Engineer: The starting design is a nanobody against a DUF5629 domain-containing protein from an unclassified Pseudomonas, possibly one domain of it.

Target: MTQTLLTTIPTSDMLVIDGLYTFDFRLEDQHLHITTTEGREEKRWNFDLQQLQAATFDEASQSWTLTDGTGEHRLVCMNGATGNNNDEDEADDDA

Nanobody, numbered sequentially: EVQLVESGGGLVQAGGSLRLSCVASGITLGNHPMAWYRQPPGNERDWVATIRKEKLFLADSVKGRFTVSRDNAKNTLYLQMNSLEPEDTATYYCWDDYFGIWGQGTLVTVSS

Structure prediction before any mutation:
Amino acid sequence: MTQTLLTTIPTSDMLVIDGLYTFDFRLEDQHLHITTTEGREEKRWNFDLQQLQAATFDEASQSWTLTDGTGEHRLVCMNGATGNNNDEDEADDDA
Amino acid sequence: EVQLVESGGGLVQAGGSLRLSCVASGITLGNHPMAWYRQPPGNERDWVATIRKEKLFLADSVKGRFTVSRDNAKNTLYLQMNSLEPEDTATYYCWDDYFGIWGQGTLVTVSS
């Protein structure tokens, strides 16, 4: 069973695109819209269905590579961790 | 007026630790996503970590070595950096997502 961006993005807490995190993204009618704001700079990415379906997943980096009409982009879909539960074991601190 | 002021940078030897502080004024930290970025000399800013409510997101390059915490009583965001390596040398910036503002940055130099 092959992962797709269409099935991964709806369960993602945050995206990192070209090294920029964002919470401002939506998948609408199988089009992905991503926006980030850096003070006075606003950056936007838009991907249609064909571009999303052509995306490839790199297991070594745990990231997606996809292309719009202007270039290649790297996308990481992330979910947040609560406390220090980044590993399999739960960590207890005495502090 | 919203303002972010980073501090705690300095020269540290490889394997050492530093804790950076970002003191915010004019906003309440408990409501806004905030992040740390770093800019190595001669390179672009790279995302390091983001905190939103109780969830923490860390770049793979710093996972297991860095962590982020927030002290709402002091309106301060912290970046704890452990097991520092020379490639961690950079100016570290605090970012507030709601106002879209950066702090002035604090320089961390890790020597071998």
């Amino acid at each position: 069973m092959t992962q797709t961006l269409l099935t991964t993005i709806p369960t993602s807490d945050m995206l990192v695109i070209d090294g920029l995190y964002t919470f401002d993204f939506r998948l609408e009618d199988q089009h992905l819209h991503i926006t980030t704001t850096e003070g006075r700079e606003e950056k936007r990415w838009n991907f249609d269905l064909q571009q999303l379906q052509a995306a490839t997943f790199d297991e070594a980096s745990q990231s997606w590579t996809l292309t719009d009409g202007t270039g290649e982009h790297r996308l990481v879909c992330m979910n947040g961790a609560t406390g220090n539960n980044n590993d399999e074991d739960e960590a207890d601190d005495d502090a | 007026e919203v303002q972010l002021v980073e501090s705690g940078g300095g020269l540290v030897q490889a394997g050492g630790s530093l804790r950076l502080s970002c003191v915010a004024s004019g906003i309440t930290l408990g409501n806004h996503p905030m992040a740390w970025y770093r800019q190595p000399p001669g390179n672009e800013r790279d995302w390091v970590a983001t905190i939103r409510k109780e969830k923490l997101f860390l770049a793979d390059s710093v996972k297991g070595r860095f962590t982020v915490s927030r002290d709402n009583a002091k309106n301060t965001l912290y970046l704890q950096m452990n097991s520092l390596e020379p490639e961690d040398t950079a100016t570290y910036y605090c970012w507030d997502d709601y106002f879209g503002i950066w702090g002035q940055g604090t320089l961390v130099t890790v020597s071998s």

How does it sit?

Analyst: Structures and outcomes here are all predictions, not measurements. The binder's A35, Y37, W95 and D97 gather around target Y21, while P33 and R52 meet target F23. Binder W47, T50 and F57 cover the hydrophobic patch around target M14. In CDR2, K55 forms a salt bridge with target D13.

Engineer: The first step is L56I. This CDR2 leucine makes a backbone hydrogen bond with target A81.

Analyst: It ranks about the same, so the starting design stays. The pose shifts, but the bond survives, as suits a main-chain interaction.

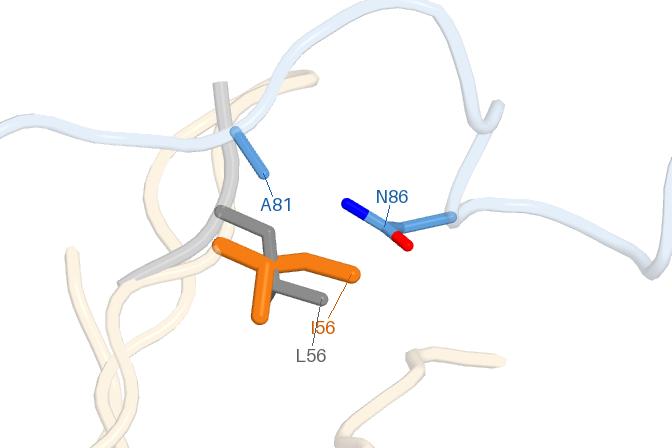
L56I near target A81 and N86, with the old side chain gray, the new one orange and the target blue. Dashes in these pictures mark polar contacts in a single prediction; the discussion ignores those that don't recur across predictions.

Engineer: What about P33I with L56M? P33, in CDR1, rests on target F23, and L56 has that backbone bond.

Analyst: The pair ranks higher and becomes the best design so far. I33 reaches both target Y21 and F23, while M56 keeps the bond and adds target G83. Either may help by filling more space.

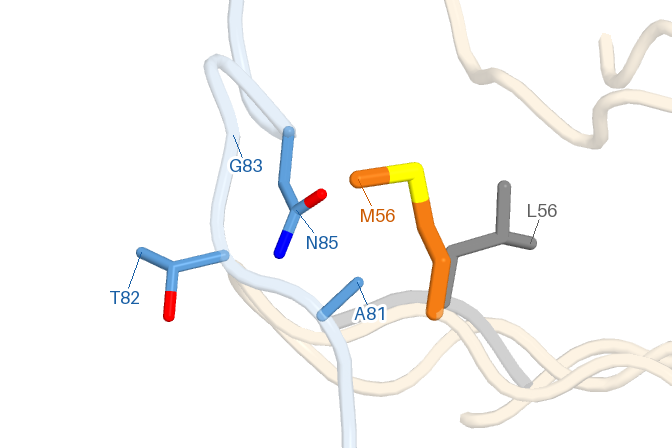
L56M beside target A81, T82 and G83.

Engineer: Next come T50V, M56H and F57V, all in CDR2. T50 touches target M14, Y21 and F23; M56 meets A81 and G83; F57 spans D13, M14, F23, N79 and G80.

Analyst: This ranks far worse, with no reliable pose. Losing the broad aromatic ring is a plausible cause, but the mutations aren't separated.

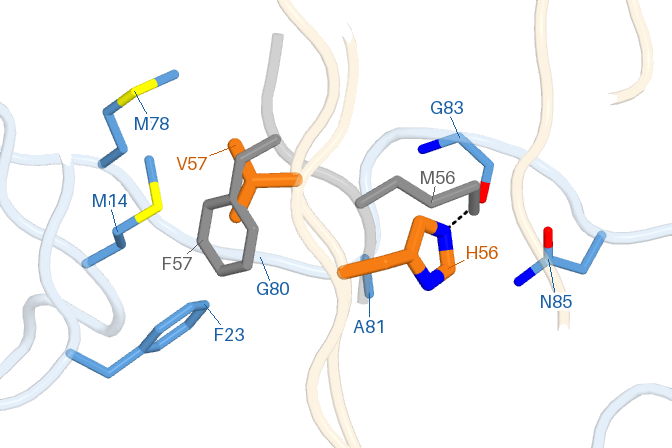
F57V and M56H with target M14, F23, G80 and A81.

Engineer: And R52Y? The CDR2 arginine lies against target F23.

Analyst: It is a predicted loss. Tyrosine also touches F23, so the contacts don't explain it; perhaps a flexible chain fits better than a rigid ring.

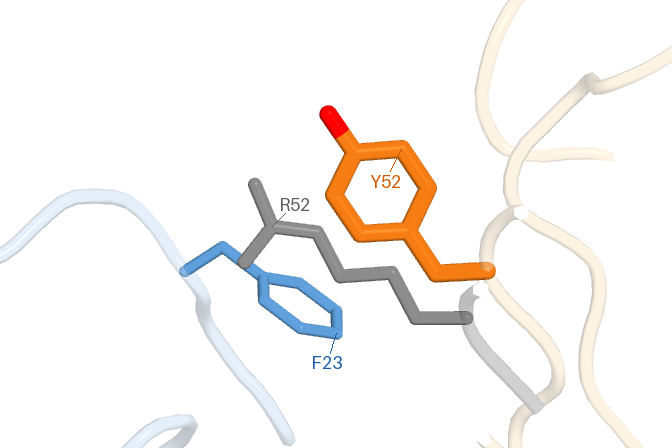
R52Y beside target F23.

Engineer: Now T50V alone, where threonine meets target M14, Y21 and F23.

Analyst: A large predicted gain, and it is carried forward. Valine touches the same residues, with a methyl replacing the hydroxyl, which probably suits this greasy pocket. Binder W47 gains a hydrogen bond to the backbone of target G19, though some contacts with Y21 lapse.

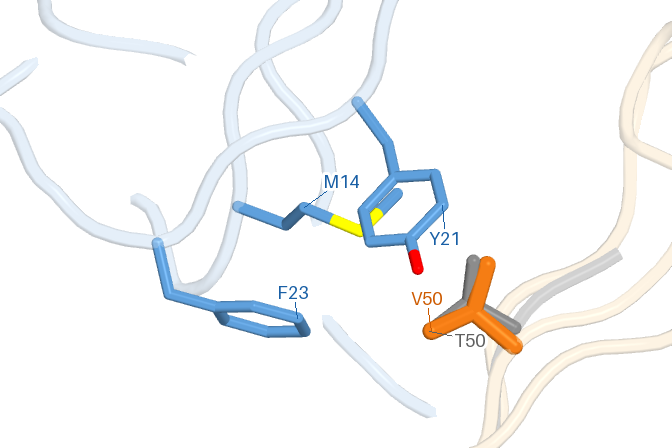
T50V among target M14, Y21 and F23.

Engineer: What does L58Y do? That CDR2 leucine only grazes target M78.

Analyst: The ranking hardly moves, so leucine stays. Tyrosine is just as marginal there.

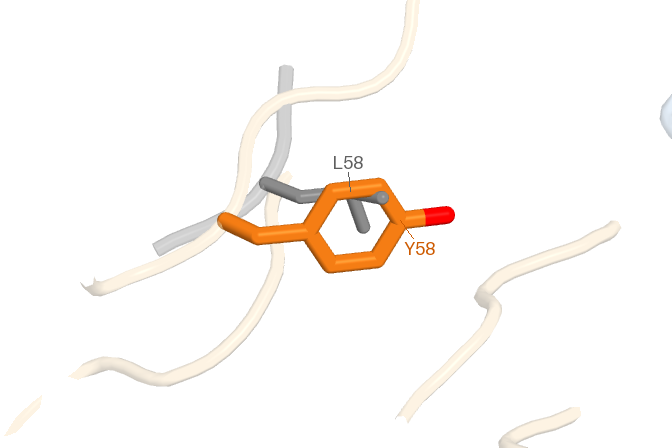
L58Y, with no target residue close enough to draw.

Engineer: Then M56G, at the residue whose backbone pairs with target A81.

Analyst: It underperforms in silico. The bond persists, but the pose shifts. Glycine may leave this stretch too flexible.

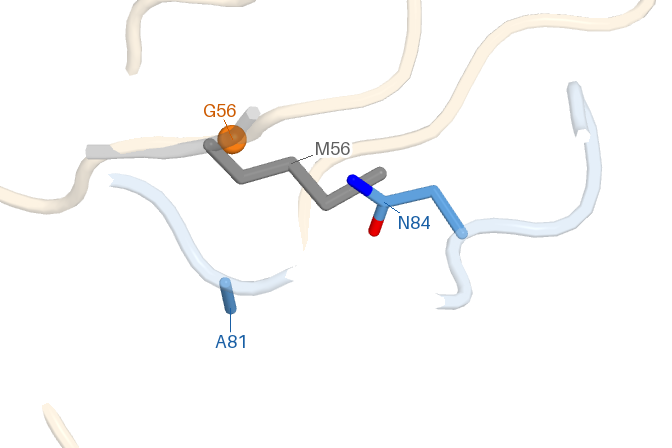
M56G near target A81 and N84, with the old binder overlaid on the new pose.

Engineer: How about L29I and N31L in CDR1, plus F99N in CDR3? None has a lasting target contact.

Analyst: Together they rank better, giving a new best design so far. They still don't engage the target, but binder D97 now hydrogen-bonds and packs with target Y21, and M56 touches T82. The effect may be indirect, through loop shape.

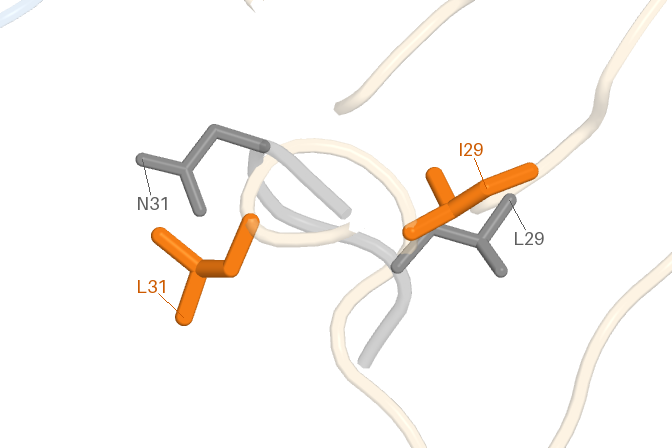
L29I and N31L, with the old binder overlaid on the new pose and no target residue close enough to draw.

Engineer: Next are I33P, K55P and F57L. I33 touches target F23, K55 meets D13 and G80, and F57 covers the patch around M14.

Analyst: The variant ranks far lower and has no dependable pose. Proline cannot make the salt bridge and leucine lacks the flat ring, so several supports may go at once.

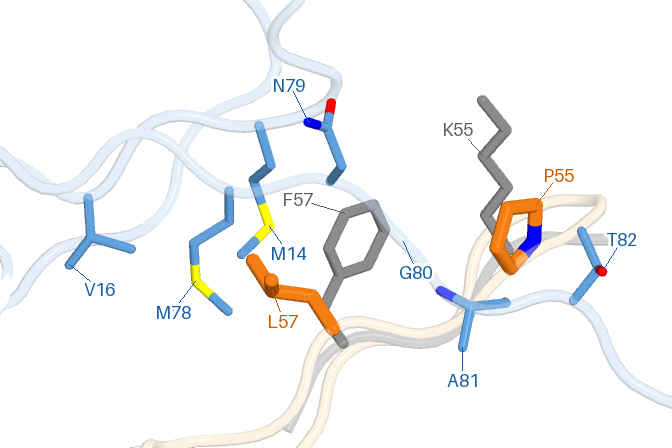
F57L and K55P near target M14, M78 and G80, overlaid on the earlier design's pose.

Engineer: And K55S with D97Q? K55 pairs with target D13, and D97, in CDR3, hydrogen-bonds to Y21.

Analyst: That is computed to be strongly unfavorable. S55 loses steady contact and the pose moves. Q97 makes new hydrogen bonds around target T36 to G39, but binder W47 loses target V16 and G19. The new contacts apparently don't replace the old arrangement.

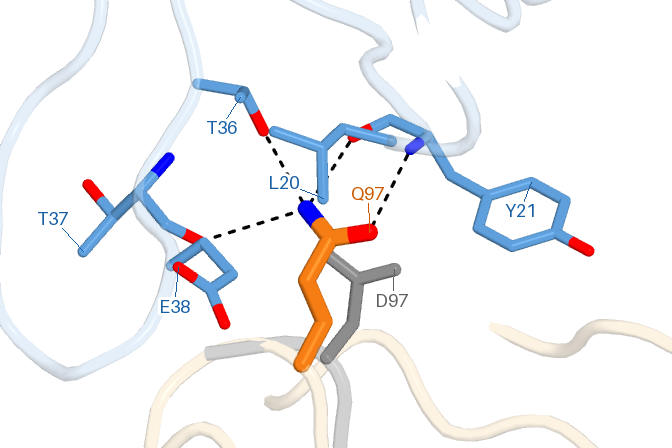
D97Q near target L20, Y21, T36 and T37, with the old binder overlaid on the new pose.

Engineer: What about E54V, K55H and G100Q? E54, in CDR2, sits near the like-charged target E88, K55 has its salt bridge, and G100, in CDR3, has no steady partner.

Analyst: They bring a large predicted loss. In a shifted pose, V54 meets target D89 and E90, H55 touches G80 and T82, and Q100 bonds to the backbone of T37 and G39. The D13 salt bridge is gone again, a possible common cause.

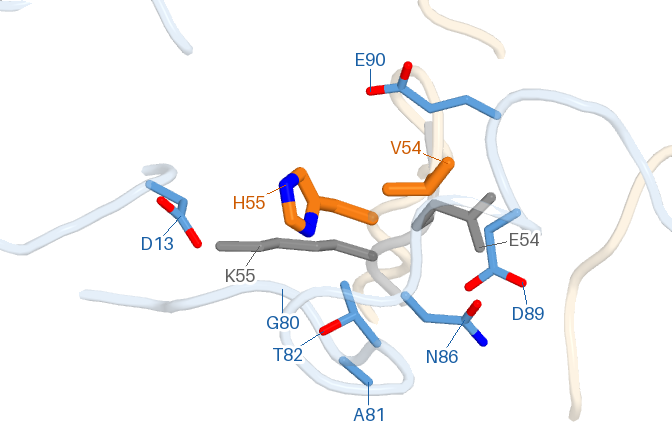
E54V and K55H with target D13, G80, T82, D89 and E90.

Engineer: Suppose K55 stays, with E54M near target E88 and G100D at the free glycine?

Analyst: This ranks lower. M54 only brushes target A81 to N84, and D100 skims G39 and R40. Any relief of repulsion may be offset by losing glycine's flexibility, but the contacts don't settle it.

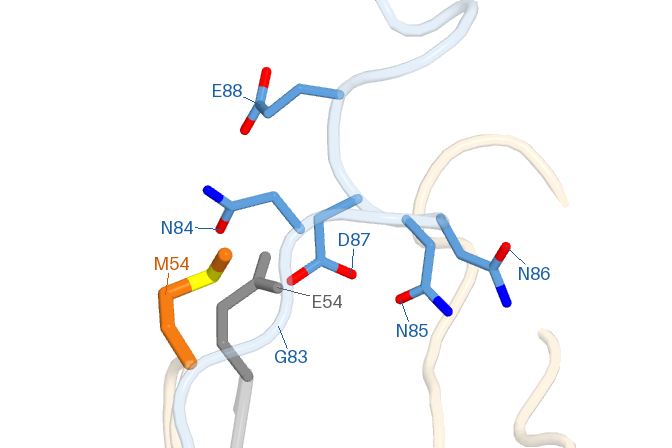
E54M beside target G83 through E88.

Engineer: Now I33T, V50G and F57I. All touch target F23, and the latter two also meet M14.

Analyst: The design underperforms badly in silico, with no trustworthy pose. Each side chain shrinks, probably hollowing out the hydrophobic interface.

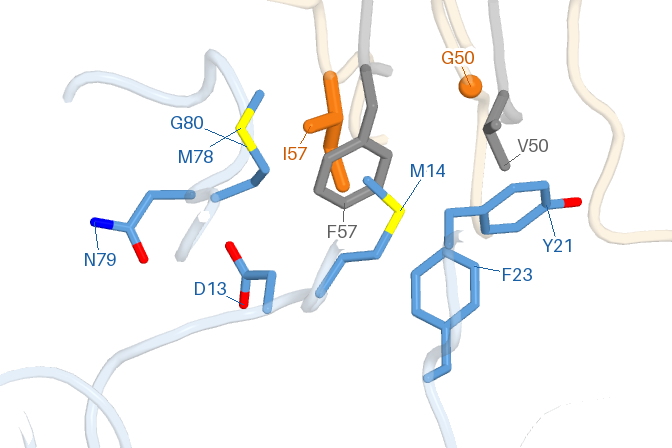
F57I and V50G with target M14, Y21, F23 and M78.

Engineer: What of K53Q, M56R and Y98F? K53, in CDR2, brushes target N85 and E88; M56 meets A81 and T82; Y98, in CDR3, has no steady contact.

Analyst: They rank about level and aren't kept. Q53 and F98 have no stable partners. R56 retains the A81 bond and adds one to the backbone of target N84, so a long charged chain seems tolerated.

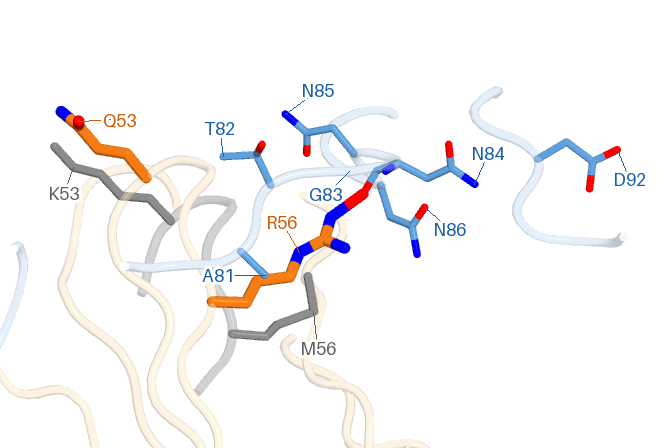
M56R and K53Q near target A81, N84 and N85.

Engineer: And the reversions V50T and M56L? V50 sits against target M14, Y21 and F23, and M56 against A81 and T82.

Analyst: They rank far worse. T50 loses M14, and binder W47 loses its G19 bond. L56 keeps the A81 bond and touches G83. Given the earlier single mutation, the returning hydroxyl is the likelier cause.

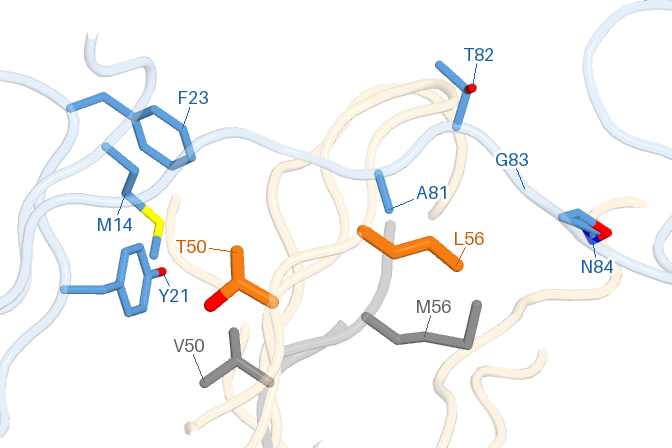
M56L and V50T with target M14, Y21, F23 and A81.

Engineer: Then A35T, I51L and G100K. A35, in CDR1, touches target Y21; I51, in CDR2, grazes N85; G100 has no steady partner.

Analyst: There is no clear predicted change. T35 gains a hydrogen bond to Y21 while binder W95 loses its own, perhaps an even trade. L51 has no lasting contact, and K100 just reaches target T37.

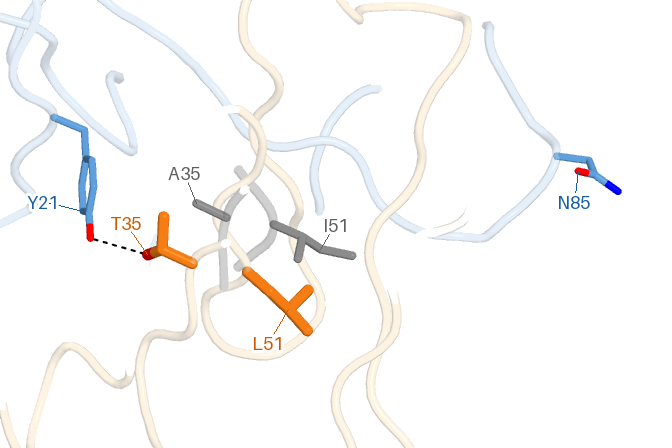
A35T and I51L with target Y21 and N85.

Engineer: Which design comes out on top?

Analyst: The one carrying L29I, N31L, P33I, T50V, L56M and F99N. It ranks far above the start, with a confidently predicted interface.

Its sequence: EVQLVESGGGLVQAGGSLRLSCVASGITIGLHIMAWYRQPPGNERDWVAVIRKEKMFLADSVKGRFTVSRDNAKNTLYLQMNSLEPEDTATYYCWDDYNGIWGQGTLVTVSS

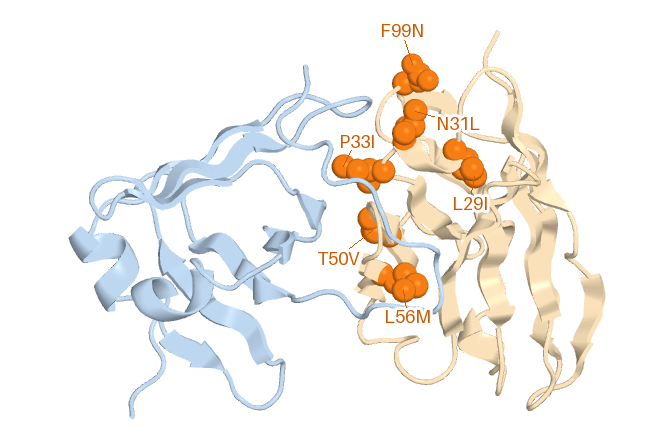
The final complex, with the target pale blue, the binder pale orange and the mutated side chains as orange spheres.

Engineer: So what does this target want?

Analyst: The predictions favor hydrophobic cover over target M14, Y21 and F23, from binder I33, W47, V50 and F57. Valine over threonine at 50 is the clearest preference. Around that core they favor W95 and D97 hydrogen-bonding to target Y21, arginine over tyrosine at 52, and a positive K55 facing target D13. Position 56 pairs with target A81 through its backbone and seems to accept varied side chains, though glycine ranks lower.

They argue against shrinking the core or replacing K55 or F57, although those changes only appear in combination. Extra hydrogen bonds at the edge are no assurance of a predicted gain.